The target was an OmpR/PhoB-type domain-containing protein from Micrococcales.

Target sequence: MAIGDDSGLDDGRVLVRGDLVVEVPARCVRVADRPVPLTRSEFEILVALAERAGQPVSKDELAVAVAVHGPHAVPTPTDSDRRSIEVHMANLRKKLADGSGDRTAISTVRGLGYRLAPEVRVPSQRDGSAG

Starting minibinder sequence: SNSALEFLDEEDQEDLRERMREFFERNPEIGRQFAERRLGRSPGFDFDPEFFRRVNFDLVQDFLEESGAYDAFFDA

The predicted pose of the binder on its target:
Amino acid sequence: MAIGDDSGLDDGRVLVRGDLVVEVPARCVRVADRPVPLTRSEFEILVALAERAGQPVSKDELAVAVAVHGPHAVPTPTDSDRRSIEVHMANLRKKLADGSGDRTAISTVRGLGYRLAPEVRVPSQRDGSAG
Amino acid sequence: SNSALEFLDEEDQEDLRERMREFFERNPEIGRQFAERRLGRSPGFDFDPEFFRRVNFDLVQDFLEESGAYDAFFDA
């Protein structure tokens, strides 16, 4: 079925944001080719952020993303889902930082939510760049 | 490695620390089990809910999941 060809933007469903690579169907996340194991909630949050990299995503939107892909696949987040977004975010940030050394991959945008950098960069761990 | 708590801004960190204190104050038996099983404290540990504001949140989170108290922690 030929559709409006927005499938070309999601074809293969691999999101690349600098050193961050998210393979959505395989549910795999890598930073600089190192795998980063995420929980289901952390993964759904990361996908939602990566789809809109550079733009804030609200806590409510993230809670919906978690609920829709949760074990019960419901369209409405519970109070627990909403109240746990900060904890999932903290865990996600920590896991990305452990894999990248970059504590700034996901920033908080006060009043609006959270934002993934358009390009996640691993700090240079090798002295190999010639000037 | 750093606690996941350190990846929140200071306001959210304080909110979560206060939530930990309140939860263990209202559930002292759970707090004592946590201290014994995850922090190696003796059974006679002097329970002070303020102590739990400073505990590594990752250990608290793991324990709450193991004990089945995870949802109760966030629903309060």
């Amino acid at each position: 079925m030929a559709i409006g060809d927005d499938s070309g933007l999601d074809d293969g469903r691999v999101l690349v944001r600098g050193d961050l690579v998210v393979e959505v169907p395989a549910r795999c996340v890598r930073v600089a080719d190192r795998p980063v194991p995420l929980t289901r909630s952390e993964f759904e949050i990361l996908v939602a952020l990566a789809e809109r990299a550079g733009q804030p995503v609200s806590k409510d939107e993230l809670a919906v993303a978690v609920a829709v892909h949760g074990p019960h696949a419901v369209p409405t987040p519970t109070d627990s889902d909403r109240r746990s977004i900060e904890v999932h975010m903290a865990n996600l940030r920590k896991k990305l930082a452990d894999g990248s050394g970059d504590r700034t991959a996901i920033s908080t945008v006060r009043g609006l939510g959270y934002r993934l950098a358009p390009e996640v960069r691993v700090p240079s761990q090798r002295d190999g760049s010639a000037g | 490695s750093n606690s996941a708590l350190e990846f929140l801004d200071e306001e959210d960190q304080e909110d979560l620390r206060e939530r930990m204190r309140e939860f263990f104050e209202r559930n002292p038996e759970i707090g004592r089990q946590f201290a014994e099983r995850r922090l190696g404290r003796s059974p006679g540990f002097d329970f002070d809910p303020e102590f739990f504001r400073r505990v590594n949140f990752d250990l608290v989170q793991d324990f709450l999941e193991e004990s089945g108290a995870y949802d109760a922690f966030f629903d309060a």

Every structure and binding outcome here was computed rather than measured.

## Round 1: S3G/D58G

Glycine replaced binder S3, in the N-terminal loop, and D58, in helix 4. The starting design had no reliable pose from which to read contacts. Carrying S3G/D58G, the binder formed a weaker predicted interaction than the start, which remained the incumbent. The pose stayed uncertain, leaving the loss unexplained.

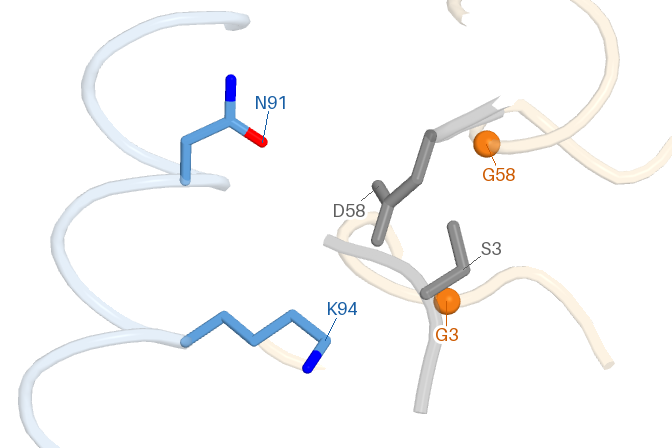
S3G/D58G near target N91 and K94, with old side chains gray, new ones orange and target residues blue. Only one of the repeated predictions is pictured each time, with dashes for its possible hydrogen bonds; the text follows the consensus of the predictions, so the two can differ.

## Round 2: N2H

Binder loop residue N2, with no assignable contacts, became histidine. The predicted outcome for engagement of the target was essentially no change. The variant could not be placed reliably either and was dropped.

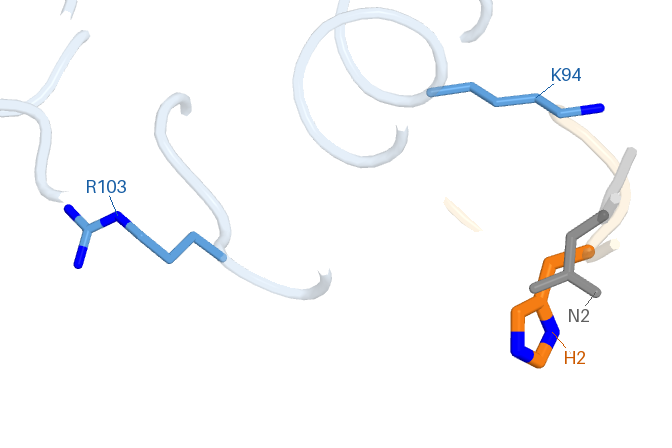
N2H near target K94 and R103.

## Round 3: R19M

Methionine replaced R19 in binder helix 1, whose contacts were likewise unknown. In the R19M variant, the predicted interaction was strengthened, making it the incumbent. A defined pose emerged, with M19 against target R83 and V87. A neutral, hydrophobic chain probably suited valine and the arginine stem better than another positive charge did.

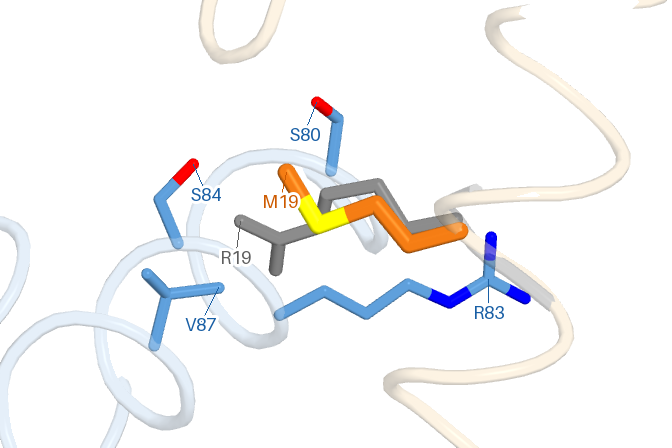
R19M near target S80, R83, S84 and V87, with the old binder laid onto the new pose.

## Round 4: E65R/A76Q

These substitutions changed binder E65, a helix 4 residue without a lasting target contact, and C-terminal A76, which grazed target S80. Carrying both, the binder formed a stronger predicted interaction and became the incumbent. R65 only brushed target N91, as Q76 did target R83, while binder L16 gained packing against target E86. The benefit may have been indirect, and neither substitution could be credited alone.

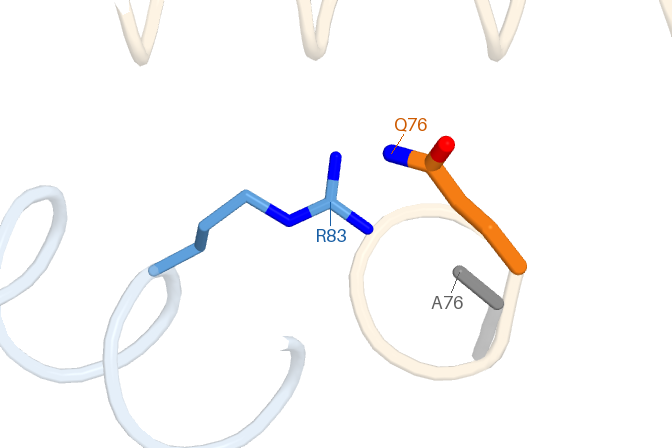
A76Q near target R83, with the old binder superimposed on the new pose.

## Round 5: F7D

Aspartate replaced binder loop residue F7, which lay against target R93, K94 and A97 and made a backbone hydrogen bond to R93. The predicted outcome was a large loss, and the incumbent stood. No reliable pose remained, suggesting that a small, charged group could not replace the ring's packing, even beside basic residues.

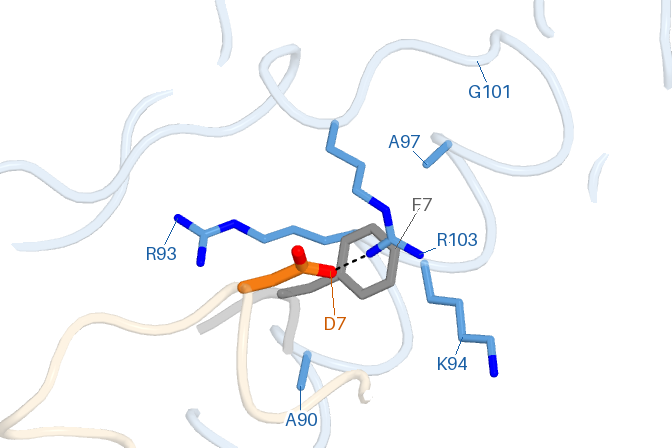
F7D near target R93, K94, A97 and R103.

## Round 6: N2P

Proline replaced binder N2, whose backbone hydrogen-bonded to target K94. In the N2P variant, the modelled interaction was strengthened, and the substitution was carried forward. P2 made the same bond, so contacts did not explain the gain. Proline may have stiffened the loop in a useful shape.

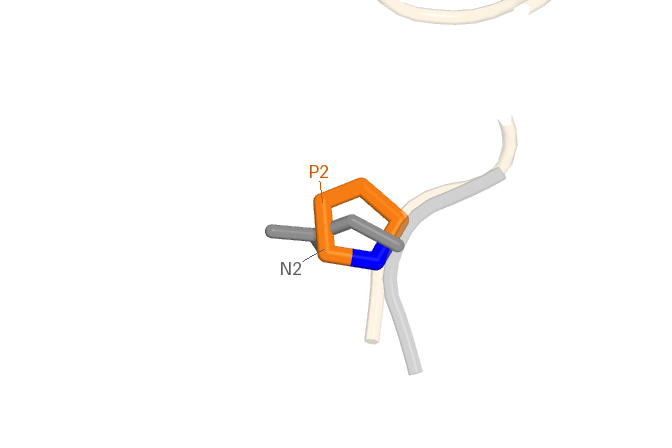
N2P, with no target residue close enough to draw.

## Round 7: F7Y/D15A

Binder F7, resting on target R93, K94 and A97, became tyrosine, and helix 1 residue D15, against the like-charged target E86, became alanine. Carrying F7Y/D15A, the binder formed a weaker predicted interaction than the incumbent and was dropped. Y7 kept the ring's contacts, but A15 merely grazed target R83, and binder L16 lost its contact with E86. Lost packing may have outweighed any relief of repulsion, though this round could not separate the substitutions.

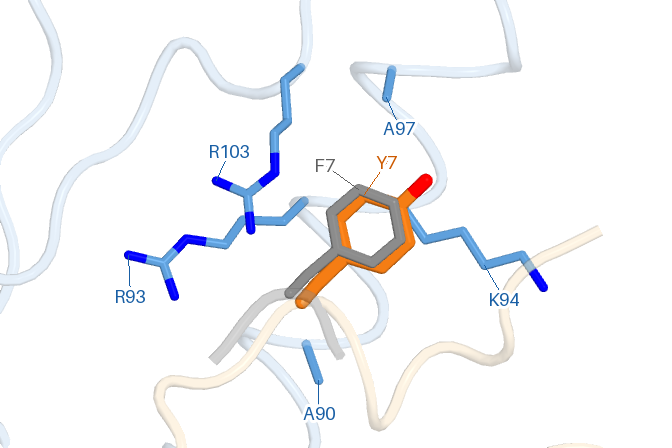
F7Y near target R93, K94, A97 and R103.

## Round 8: S1Y/F7W

Tyrosine replaced binder S1, which skimmed target K94, and tryptophan replaced F7 over target R93, K94 and A97. The computed outcome for engagement was a loss, so neither was kept. Y1 found no stable partner, while W7 retained the old contacts and added target R103. The contacts did not explain the decline, which could have come from either substitution.

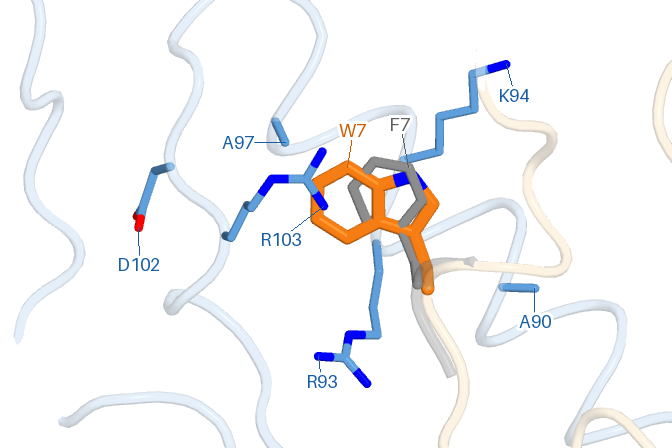
F7W near target R93, K94, A97, D102 and R103.

## Round 9: F7D/D9S

Aspartate replaced binder F7 at the target's R93, K94 and A97 patch, and serine replaced loop residue D9, in slight contact with target T108. In this variant, the predicted interaction was greatly weakened, and the incumbent stayed. The pose became undefined, as with F7D alone, so losing the ring was probably sufficient.

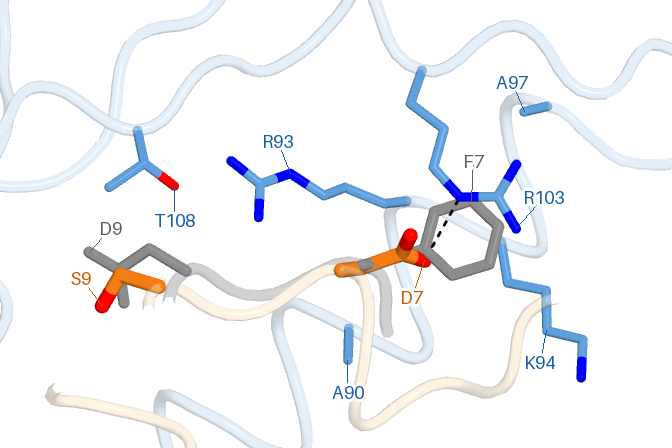
F7D/D9S near target R93, K94, A97 and T108.

## Round 10: D15E

Binder D15, touching target E86 despite their shared charge, was lengthened to glutamate. Carrying D15E, the binder formed a weaker predicted interaction and was set aside. E15 stayed against E86, but binder L8 and L16 both lost contact with it. Together with round 7, this suggested that aspartate's size accommodated the neighboring leucine packing.

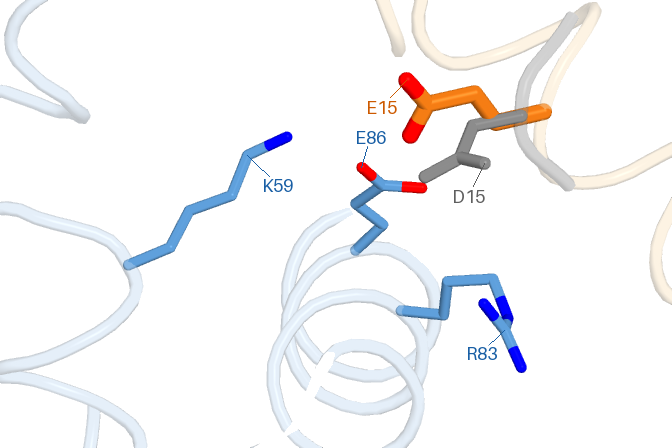
D15E near target K59, R83 and E86.

## Round 11: F74L

Leucine replaced F74 in binder helix 5, which contacted target S84, V87 and H88 and made a backbone hydrogen bond to target S80. The predicted outcome was a large improvement, giving a new incumbent. L74 kept V87 and made backbone hydrogen bonds to both S80 and S84, while binder M19 regained contact with V87. The smaller side chain probably let the backbone settle better against the target helix.

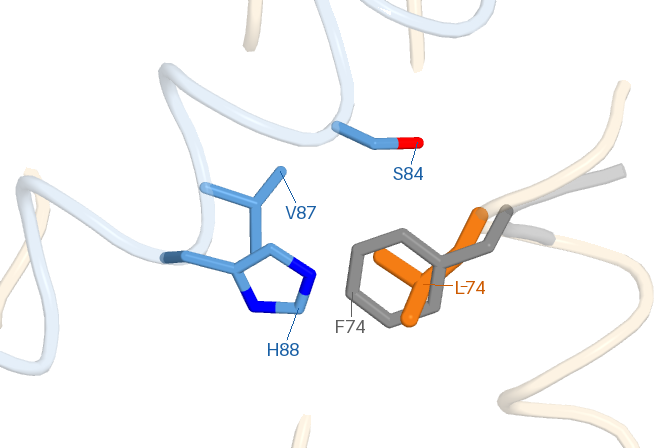
F74L near target S84, V87 and H88.

## Round 12: S3D

Binder loop residue S3, only brushing target K94, became aspartate. In the S3D variant, the predicted interaction was roughly preserved, and the incumbent was retained. D3 also just brushed K94, forming no salt bridge, and binder A4 lost packing with target N91 and K94 at little apparent cost.

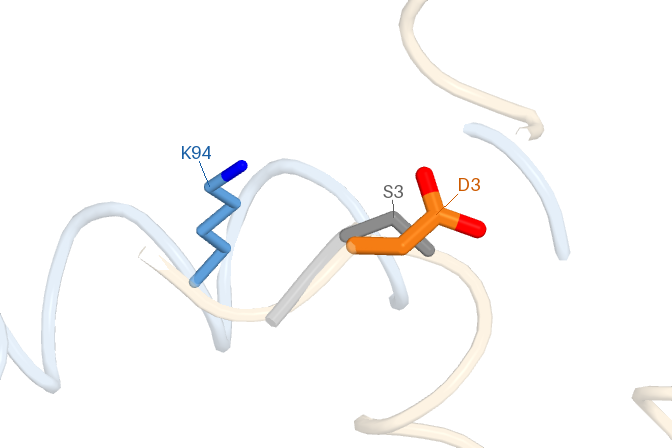
S3D near target K94.

## Round 13: M19E

Glutamate replaced binder M19, which rested against target R83 and V87. Carrying M19E, the binder formed a weaker modelled interaction, so methionine stayed. E19 formed a salt bridge with R83, and binder Q76 gained a backbone hydrogen bond to it. However, E19 missed V87, binder E22 lost its own bridge to R83, and binder D15 lost packing with target E86. The new bridge probably just displaced an existing one while sacrificing hydrophobic contact.

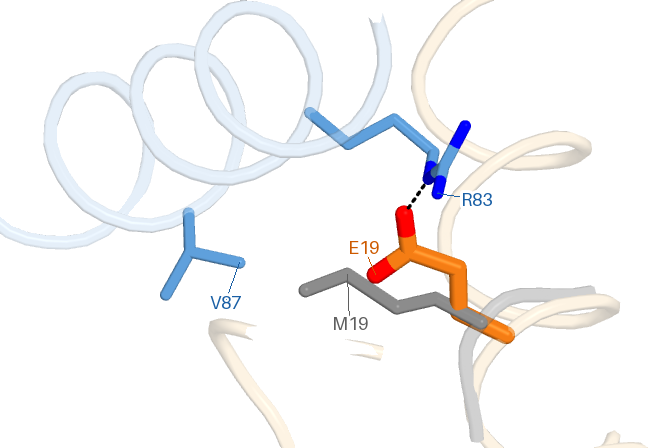
M19E near target R83 and V87.

## Round 14: A4M/E18Y

Binder loop residue A4, nestled against target A90, N91 and K94, became methionine, and helix 1 residue E18, grazing target R83, became tyrosine. The predicted outcome was a large loss, and both were discarded. M4 traded K94 for target V87, Y18 leaned on R83, and binder P2 reached target R103. Meanwhile, binder L8, L16 and E22 lost their respective contacts with target M89, E86 and R83. Added bulk at either site may have shifted the binder.

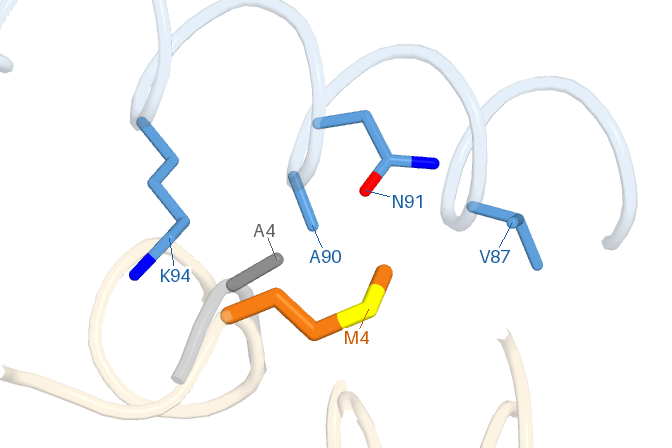
A4M near target V87, A90, N91 and K94.

## Round 15: Q61F

Phenylalanine replaced Q61 in binder helix 4, which hydrogen-bonded to target N91. In the Q61F variant, the computed interaction was sharply weakened, and the incumbent stood. Binder F61 and F73 met target V87, and binder L74 met target S84, but binder L16 left target E86 and V87, and binder A4 left target K94. The ring could not replace the hydrogen bond and probably crowded the V87 patch.

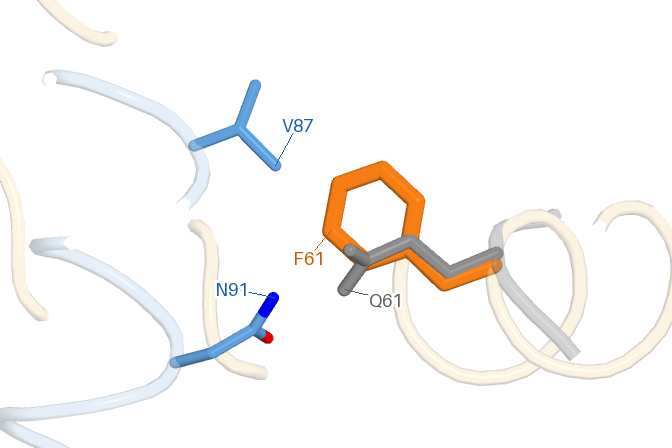
Q61F near target V87 and N91.

## Round 16: D75G

Glycine replaced D75 in binder helix 5, which made a backbone hydrogen bond to target S80. Carrying D75G, the binder roughly matched the incumbent in predicted binding and did not replace it. G75 only skimmed S80, suggesting that this bond was dispensable.

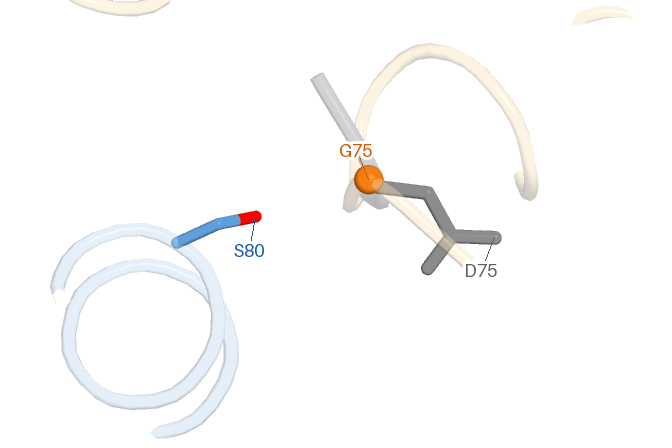
D75G near target S80.

## Round 17: F7Y

Binder F7, now against target R93, K94, A97 and R103, became tyrosine. The predicted outcome was essentially no change, and phenylalanine stayed. Y7 kept every contact and also reached target G101, hydrogen-bonding to its backbone. That bond may only have repaid the cost of taking the hydroxyl out of water. The result pointed to D15A as the likelier liability in round 7, although the incumbent had since changed.

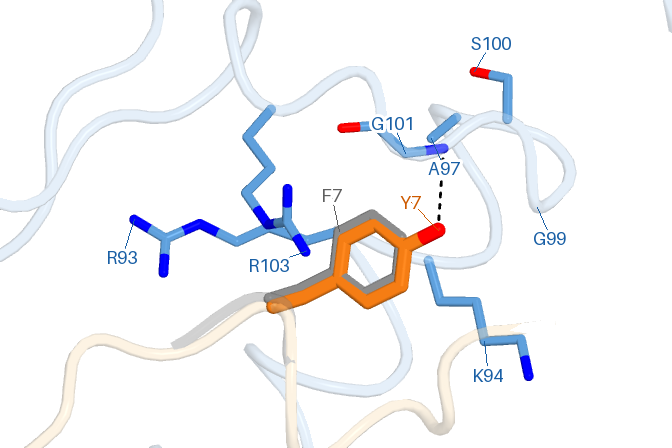
F7Y near target R93, K94, A97, G101 and R103.

## The best design and the target's preferences

The best design carried N2P/R19M/E65R/F74L/A76Q. It had a confidently modelled interface and ranked far above the start in predicted binding.

Final sequence: SPSALEFLDEEDQEDLREMMREFFERNPEIGRQFAERRLGRSPGFDFDPEFFRRVNFDLVQDFLRESGAYDAFLDQ

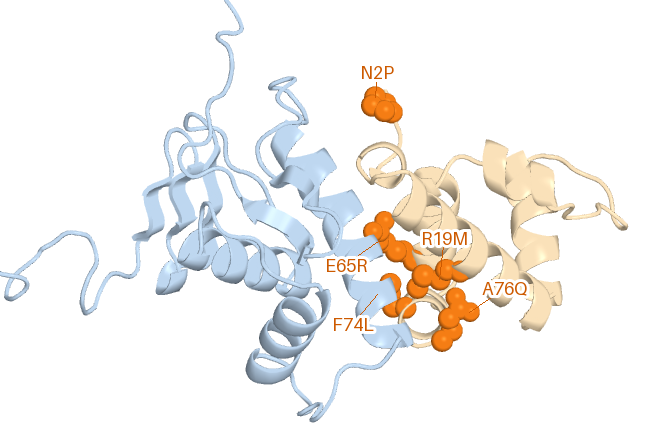
The final complex, with the target pale blue, the binder pale orange and side chains differing from the start as orange spheres.

The predictions favored hydrophobic coverage of the target's helical face from R83 to A97. At one end, binder position 7 needed phenylalanine or tyrosine against target R93, K94, A97 and R103, with proline preferred at binder position 2. At the other, binder M19 and L74 joined L16 and F57 around target V87. Between them, binder A4 and L8 covered target A90 and its neighbors.

Among polar contacts, the predictions favored keeping binder Q61 opposite target N91, and aspartate at binder position 15. The model also paired binder D12, E22 and D58 with target K59, R83 and K94, respectively, although these salt bridges were not tested individually.

The predictions disfavored aspartate at binder position 7, either charge at 19, and phenylalanine at 61 or 74, as well as the paired enlargements S1Y/F7W and A4M/E18Y. Added contacts tended not to help when they displaced existing packing around target E86 and V87.